Mutating a nanobody against a colicin immunity protein

The target is a colicin immunity protein from Enterobacterales, one of the small proteins that protect bacteria from colicin toxins. The site is mostly helical, with neighboring loops, and mixes charged side chains with hydrophobic ones.

Target sequence: MSIYLKDYIDSFIEKKITADEFADSYMSKWKCERDGNLLEKDEDHLSELLSSTFCLADMYNPDDDREEYELNEDQLRDGINKLVLDYLTKK

Starting nanobody: QVQLVESGGGLVQSGDSLRLSCTASGRTSDIRNMGWYRQAPGKRRELVADIFRRGGKFYADSVKGRFTISRDNTKDTVYLQMNSLKPEDTAVYYCNAGLRGSRGEYWGKGTQVTVSS

This is the structural model for those sequences.
């Protein structure tokens, strides 16, 4: 179970870490858990949350050259918040 | 549209150092991160180190303190300084570049690193 990735998401949602720190670190942590076969042990809803969060982190761009599809910090946090709420309410 | 060329692999003895280089060419402005993976015989390919456009760095626990990832002033060349090499570091090392957005990554052809005891 990829509890460390879920805890890391929660830390970002709770504003304990910045988007700059979260986005880069989350993507690398996700890749490490993938390579260590930890992600394949996750149930479907958790797996969806963690993979979708990777996609949002990949679209994060704090700079003023941000394209329309890219996310600033507020948009990243809002998107991940929605994913977490969907995860908590899905059965 | 991005090409990655690795260099610096070789045969060394335990305790030695090696420095790998990876140069990106093509449409490199879209690169968000570059890094190194390795694959030993009979094992899955694993992330060793990553460096992001913003300067963030990541290291696998197995190499932390021994390996250092860096890049040149142009950000088109990334280096992996590998110190205190051990036989378990023996693998093909692949350069990887991730593009911004949820799609697209590029791989080098790999460079062999062999550490004898």
């Amino acid at each position: 179970m990829s509890i460390y990735l879920k805890d890391y998401i929660d830390s970002f949602i709770e504003k304990k870490i910045t988007a700059d720190e979260f986005a880069d670190s989350y993507m690398s942590k996700w890749k490490c858990e993938r390579d260590g076969n930890l992600l394949e042990k996750d149930e479907d809803h958790l797996s969806e949350l963690l993979s979708s969060t990777f996609c949002l982190a990949d679209m994060y761009n704090p700079d003023d050259d941000r394209e329309e599809y890219e996310l600033n910090e507020d948009q990243l946090r809002d998107g991940i918040n929605k994913l977490v709420l969907d995860y908590l309410t899905k059965k | 549209q991005v090409q990655l060329v690795e260099s610096g692999g070789g045969l060394v003895q335990s305790g030695d150092s090696l420095r790998l280089s990876c140069t990106a060419s093509g449409r490199t402005s879209d690169i968000r991160n570059m890094g190194w993976y390795r694959q030993a015989p009979g094992k899955r390919r694993e992330l060793v180190a990553d460096i992001f456009r913003r300067g963030g760095k990541f290291y696998a626990d197995s190499v932390k303190g021994r390996f250092t990832i860096s890049r040149d002033n142009t950000k088109d060349t990334v280096y992996l300084q590998m110190n205190s090499l051990k036989p378990e570091d023996t693998a093909v090392y692949y350069c990887n570049a991730g593009l911004r957005g949820s799609r697209g990554e590029y791989w080098g052809k790999g460079t062999q690193v062999t550490v004898s005891s």

Residues are numbered sequentially along each chain, not by an antibody scheme. All structures and outcomes here come from computational prediction, with no laboratory assay behind them.

At the start, the nanobody's Arg32, Asp50, Arg54 and Arg100 form salt bridges with the target's Asp58, Lys31, Asp24 and Glu70, respectively. Its Leu47 and Phe58 rest against the target's Ser28 and Cys32. Each candidate mutates the running best, initially this starting nanobody, and is compared with it.

1. Gly101Ser, in CDR3, leaves predicted affinity essentially unchanged. The glycine only grazes the target's Asp58 and Tyr69. Serine hydrogen-bonds to both through backbone atoms and to the target's Glu70, and lies against Tyr69 and Glu70. These polar contacts may only replace bonds to water, and the mutation is not kept.

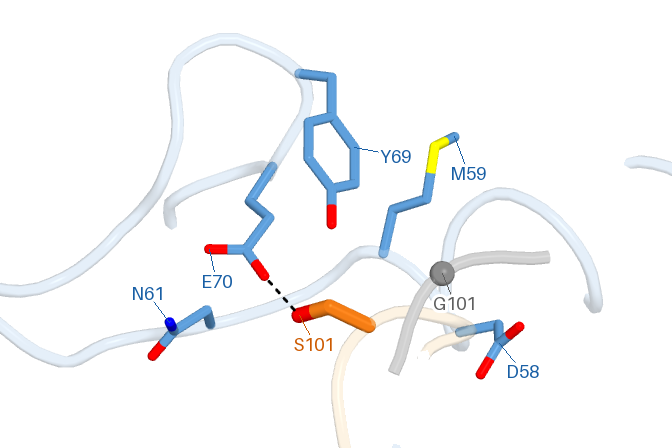
Gly101Ser near the target's Asp58, Tyr69 and Glu70, with the old side chain gray, the new one orange and target residues blue. Here and below, any dashes link polar atoms that lie close in one sampled model; the text follows the consensus of the predictions, so the two can differ.

2. With Arg32Phe, in CDR1, predicted affinity falls. The arginine lies against the target's Met27 and forms a salt bridge with its Asp58. A phenyl ring cannot pair with that carboxylate, a plausible cause, though the mutant has no reliable pose to inspect.

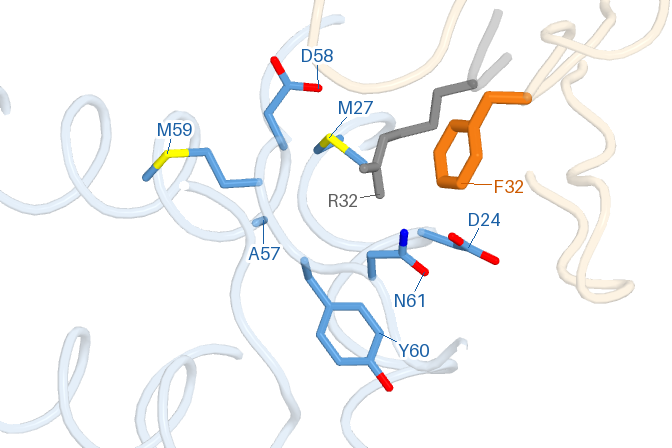
Arg32Phe with the target's Met27 and Asp58.

3. Gly101Phe is predicted to stabilize the complex and becomes the running best. Where glycine hardly touches the target, phenylalanine packs against its Tyr69 and makes a backbone hydrogen bond to its Asp58. The pose shifts, bringing the nanobody's Arg32 onto the target's Phe54 and framework Tyr37 into a hydrogen bond with the target's Asp35, while framework Arg44 loses its bond to the target's Asn37. Serine also bonds to Asp58 without benefit, so the ring's larger nonpolar surface or the new pose is the likelier explanation.

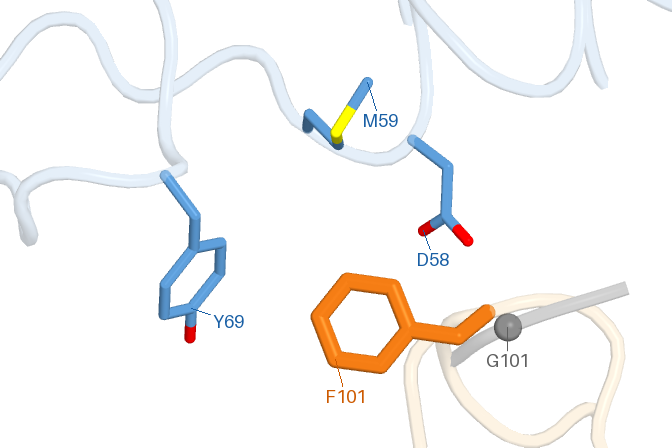
Gly101Phe near the target's Asp58, Met59 and Tyr69, with the old nanobody laid onto the new pose.

4. Arg54Lys/Gly55Phe, both in CDR2, sends predicted affinity sharply down. Arg54 forms a salt bridge with the target's Asp24, packs against its Tyr60, and hydrogen-bonds to the backbone of its Ala57 and Tyr60. Lysine just rests on the target's Pro62, while the new Phe55, replacing a glycine that skims Asp24, meets the target's Asp20. Arginine's branched tip can serve several partners more readily than lysine's amine, but either mutation could be responsible.

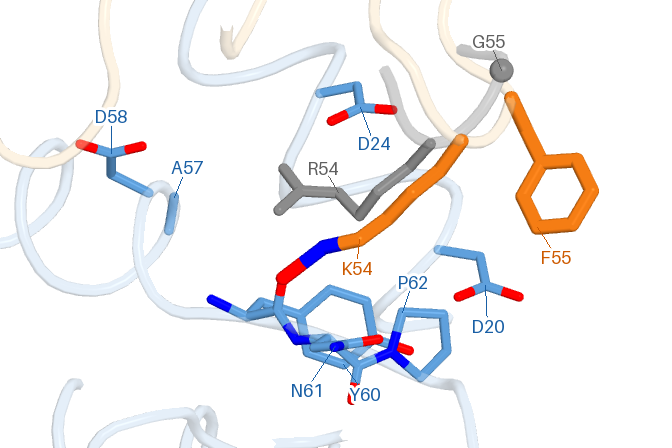
Arg54Lys/Gly55Phe among the target's Asp20, Asp24, Tyr60 and Pro62.

5. Predicted affinity rises with Met34Ile/Phe52Tyr, and both mutations carry forward. In CDR2, Phe52 packs against the target's Asp24, Met27 and Ser28. Tyrosine stays against Asp24 and Met27 and adds hydrogen bonding to Ser28, including its backbone, although the nanobody's Glu105 loses a salt bridge to the target's Arg34. The added hydroxyl is an appealing explanation, since CDR1 position 34 has no lasting target contact either way, but isoleucine could help from within the fold.

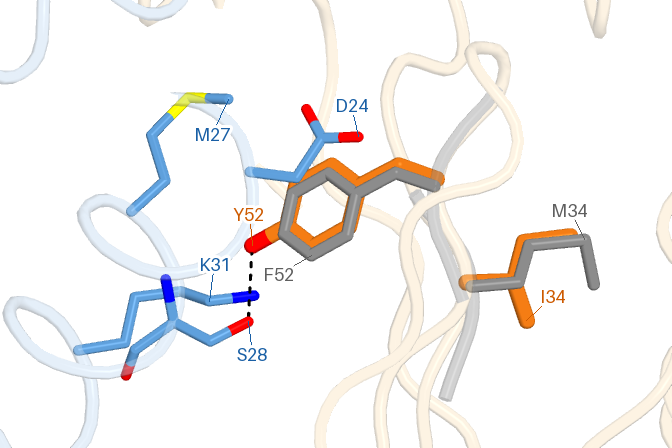
Met34Ile/Phe52Tyr with the target's Asp24, Met27 and Ser28.

6. Phe58Glu/Phe101Leu is predicted to destabilize the complex severely. In CDR2, Phe58 covers the target's Ser28 and Cys32, while Phe101 sits against its Met59 and Tyr69. The mutant yields no dependable pose. Trading one ring for a charge and the other for a smaller side chain may cost packing at both places, and their shares cannot be separated.

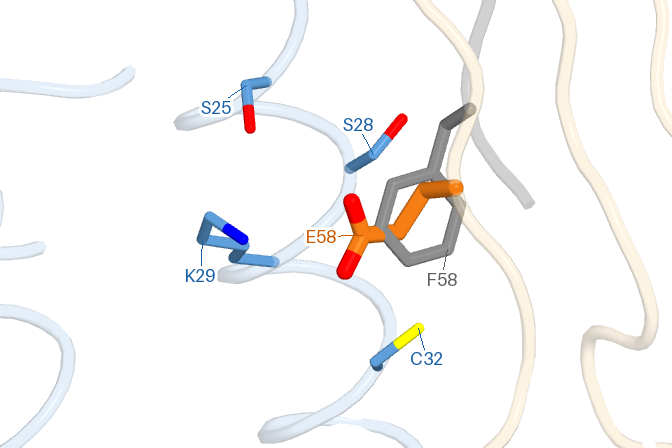
Phe58Glu beside the target's Ser28 and Cys32.

7. Arg53Pro, in CDR2, brings a steep fall in predicted affinity. Neither residue makes sustained contact with the target, but the neighbors change: the nanobody's Arg54 loses its hydrogen bond to the backbone of the target's Ala57, and its Gly56 loses a backbone hydrogen bond to the target's Asp24. Proline restricts the backbone and lacks an amide hydrogen, so it may reshape the loop that positions them.

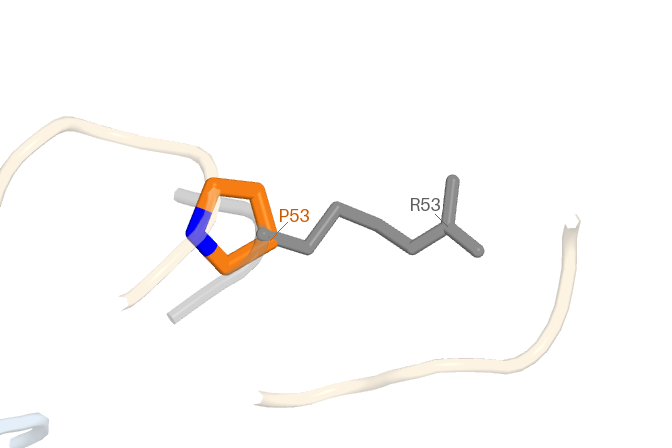
Arg53Pro, with no target residue close enough to be drawn.

8. Under Tyr52Arg/Gly55Asp, predicted affinity falls a long way. The pair removes the ring that fits against the target's Asp24, Met27 and Ser28, and puts a negative charge where glycine lies close to Asp24. Lost packing and charge repulsion are both possible, but no trustworthy pose emerges to distinguish them.

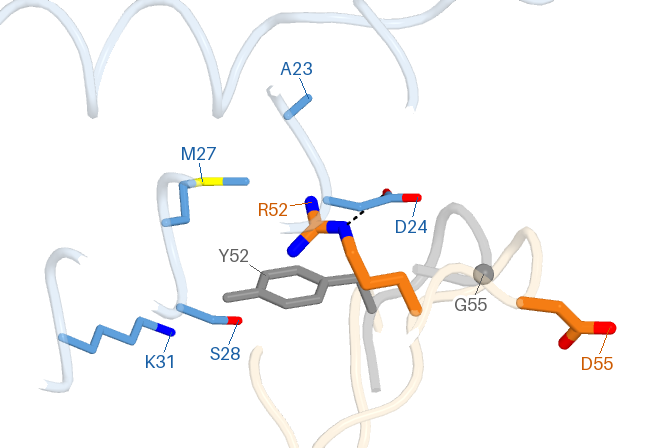
Tyr52Arg/Gly55Asp near the target's Asp24, Met27 and Ser28.

9. Gly56Ile/Leu99Ile is predicted to destabilize the complex strongly. In CDR2, Gly56 makes a backbone hydrogen bond to the target's Asp24; isoleucine instead presses against the target's Glu21 and Asp24. The nanobody's Tyr52 also leaves the target's Met27, and its Arg32 leaves the target's Phe54, despite new contacts elsewhere. Crowding at position 56 is a reasonable suspect, though CDR3 position 99, which has no persistent target contact before or after, could contribute.

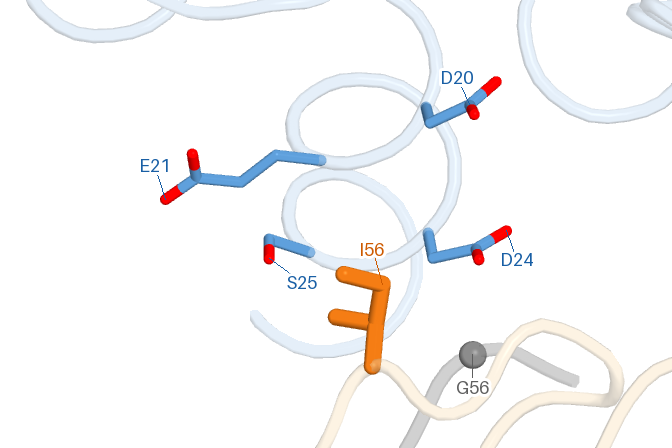
Gly56Ile against the target's Glu21 and Asp24.

10. Predicted affinity falls heavily with Arg32Pro/Phe58Tyr. Proline gives up the arginine's salt bridge to the target's Asp58 and constrains CDR1, while tyrosine adds a hydroxyl to the ring lying on the target's Ser28 and Cys32. The placement of the mutant is too uncertain to read. Since replacing Arg32 alone already hurts in candidate 2, this says little about tyrosine at position 58.

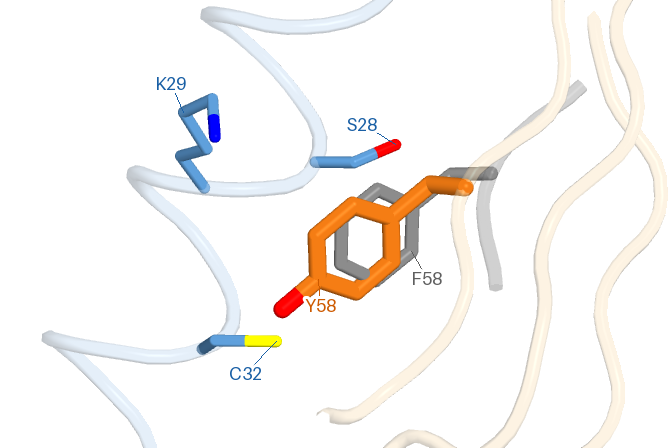
Phe58Tyr beside the target's Ser28, Lys29 and Cys32.

11. Tyr52Arg on its own is predicted to destabilize the complex greatly. It therefore needs no help from Gly55Asp, its partner in candidate 8. No reliable pose is available, but a flexible, charged chain probably cannot reproduce tyrosine's packing on the target's Met27 and bonding to its Ser28. The target's nearby Lys31 might also repel it.

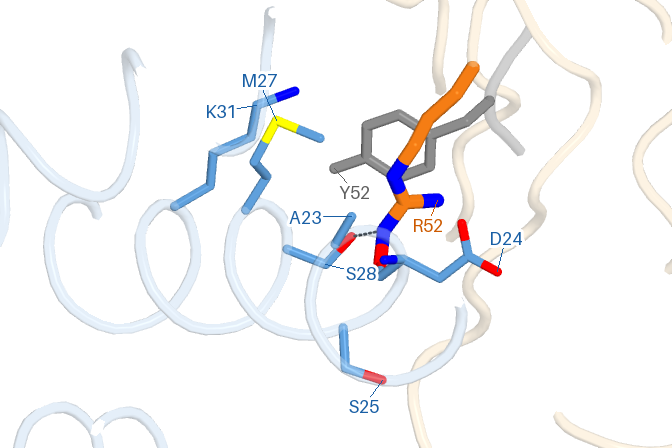
Tyr52Arg among the target's Asp24, Met27, Ser28 and Lys31.

12. Gly55Ser/Phe58Ile produces a large fall in predicted affinity. Serine adds a side chain close to the target's Asp24, and isoleucine replaces the flat ring over its Ser28 and Cys32. The mutant's pose is unresolved, so either lost loop flexibility or poorer packing could be the cause.

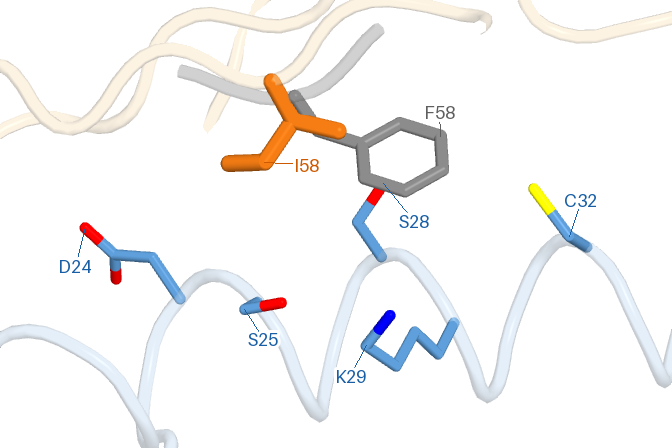
Phe58Ile near the target's Ser28 and Cys32.

13. Arg100Tyr, in CDR3, lowers predicted affinity. Arginine forms a salt bridge with the target's Glu70, whereas tyrosine only brushes its Asp58. The nanobody's Arg32 also slips off the target's Phe54. This acidic loop appears to suit a positive charge better than a ring.

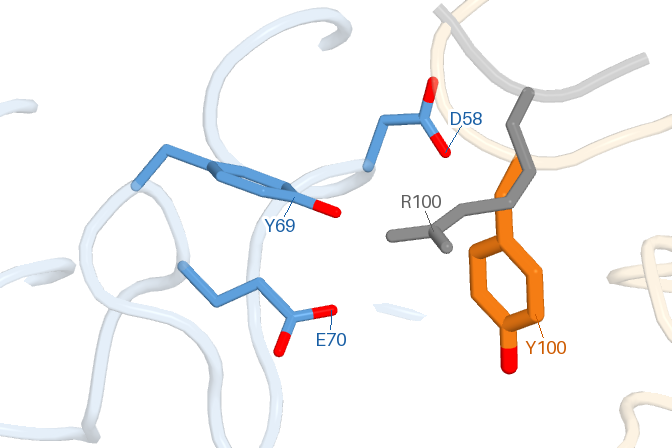
Arg100Tyr near the target's Asp58, Tyr69 and Glu70.

14. With Arg32Met, predicted affinity falls steeply. Methionine keeps the contact with the target's Met27 but loses both the packing on its Phe54 and the salt bridge to its Asp58. Phenylalanine, proline and methionine all lack arginine's charge, which suggests that nonpolar contact is not enough here.

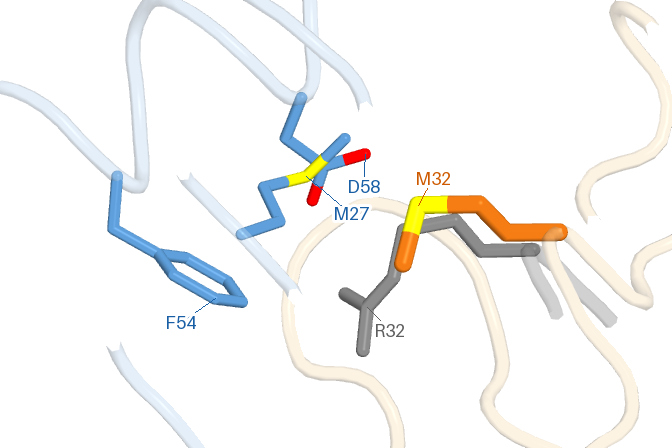
Arg32Met with the target's Met27, Phe54 and Asp58.

15. Gly56Ala is predicted to destabilize the complex markedly. Alanine touches the target's Asp24 but, like isoleucine, loses glycine's backbone hydrogen bond to it. The nanobody's Arg54 also gives up its bond to the target's Ala57 and its packing on the target's Tyr60. Even a methyl group seems too much, perhaps because the loop needs glycine's close approach or its freedom of backbone angles.

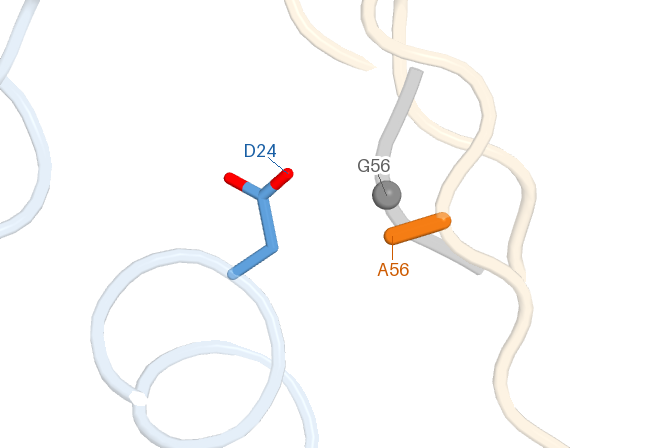
Gly56Ala beside the target's Asp24.

16. Tyr52Lys makes predicted affinity plunge. As with arginine, the ring and hydroxyl that engage the target's Asp24, Met27 and Ser28 are gone, and no credible pose remains. The two results suggest that an aromatic fit matters more here than offering a positive charge to Asp24.

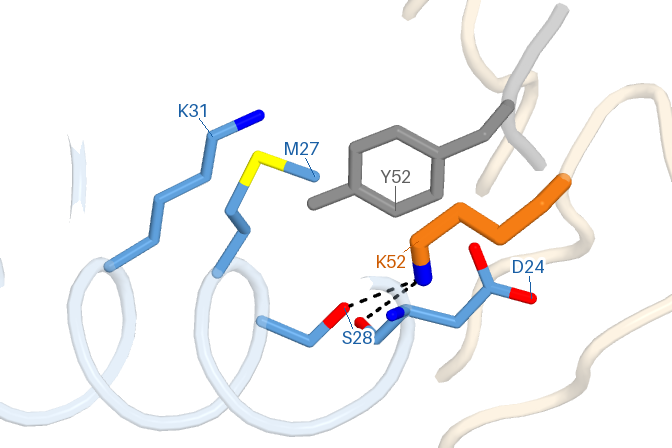
Tyr52Lys near the target's Asp24, Met27, Ser28 and Lys31.

17. Arg103Phe, in CDR3, raises predicted affinity and becomes the running best. The arginine has no consistent target contact, while phenylalanine settles against the target's Trp30, Phe54 and Cys55. The nanobody's Glu105 also regains its salt bridge to the target's Arg34. Covering this hydrophobic patch with a ring probably accounts for the gain.

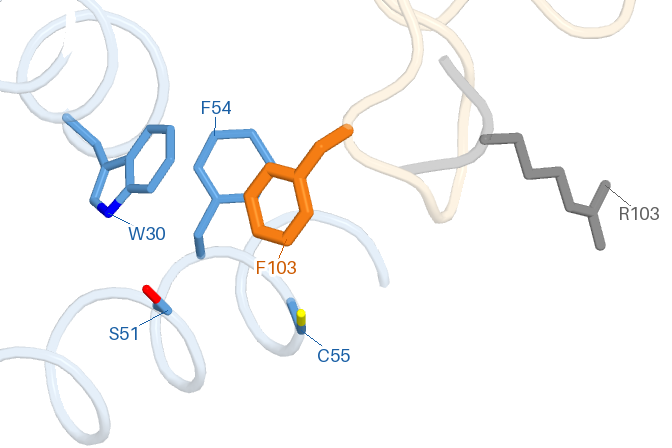
Arg103Phe by the target's Trp30, Phe54 and Cys55, with the old nanobody laid onto the new pose.

The overall best is candidate 17, which carries Met34Ile/Phe52Tyr/Gly101Phe/Arg103Phe. Its predicted affinity is far above that of the starting nanobody, and its modelled interface is moderately confident.

Final nanobody: QVQLVESGGGLVQSGDSLRLSCTASGRTSDIRNIGWYRQAPGKRRELVADIYRRGGKFYADSVKGRFTISRDNTKDTVYLQMNSLKPEDTAVYYCNAGLRFSFGEYWGKGTQVTVSS

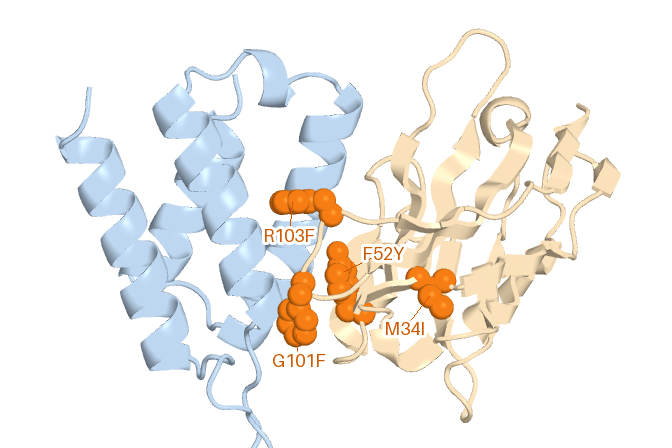
The whole final complex, with the target pale blue, the nanobody pale orange and the side chains that differ from the start as orange spheres.

Against this target, the predictions favor aromatic packing alongside well-placed salt bridges. In CDR3, they favor phenylalanine at 101, against the target's Met59 and Tyr69, and at 103, against its Trp30, Phe54 and Cys55. Arginine is preferred at nanobody positions 32 and 100, facing the target's Asp58 and Glu70.

In CDR2, the favored arrangement has Tyr52 bonded to the target's Ser28 and Gly56 close to the target's Asp24. The nanobody's Arg54, Gly55 and Phe58 look worth keeping, though they are only changed in pairs of mutations. Its Tyr37, Arg44, Leu47, Asp50 and Glu105 also contact the target but remain untested.

The predictions argue against uncharged replacements for the nanobody's Arg32 or Arg100, long positive side chains at 52, proline at 53, and added bulk at 56.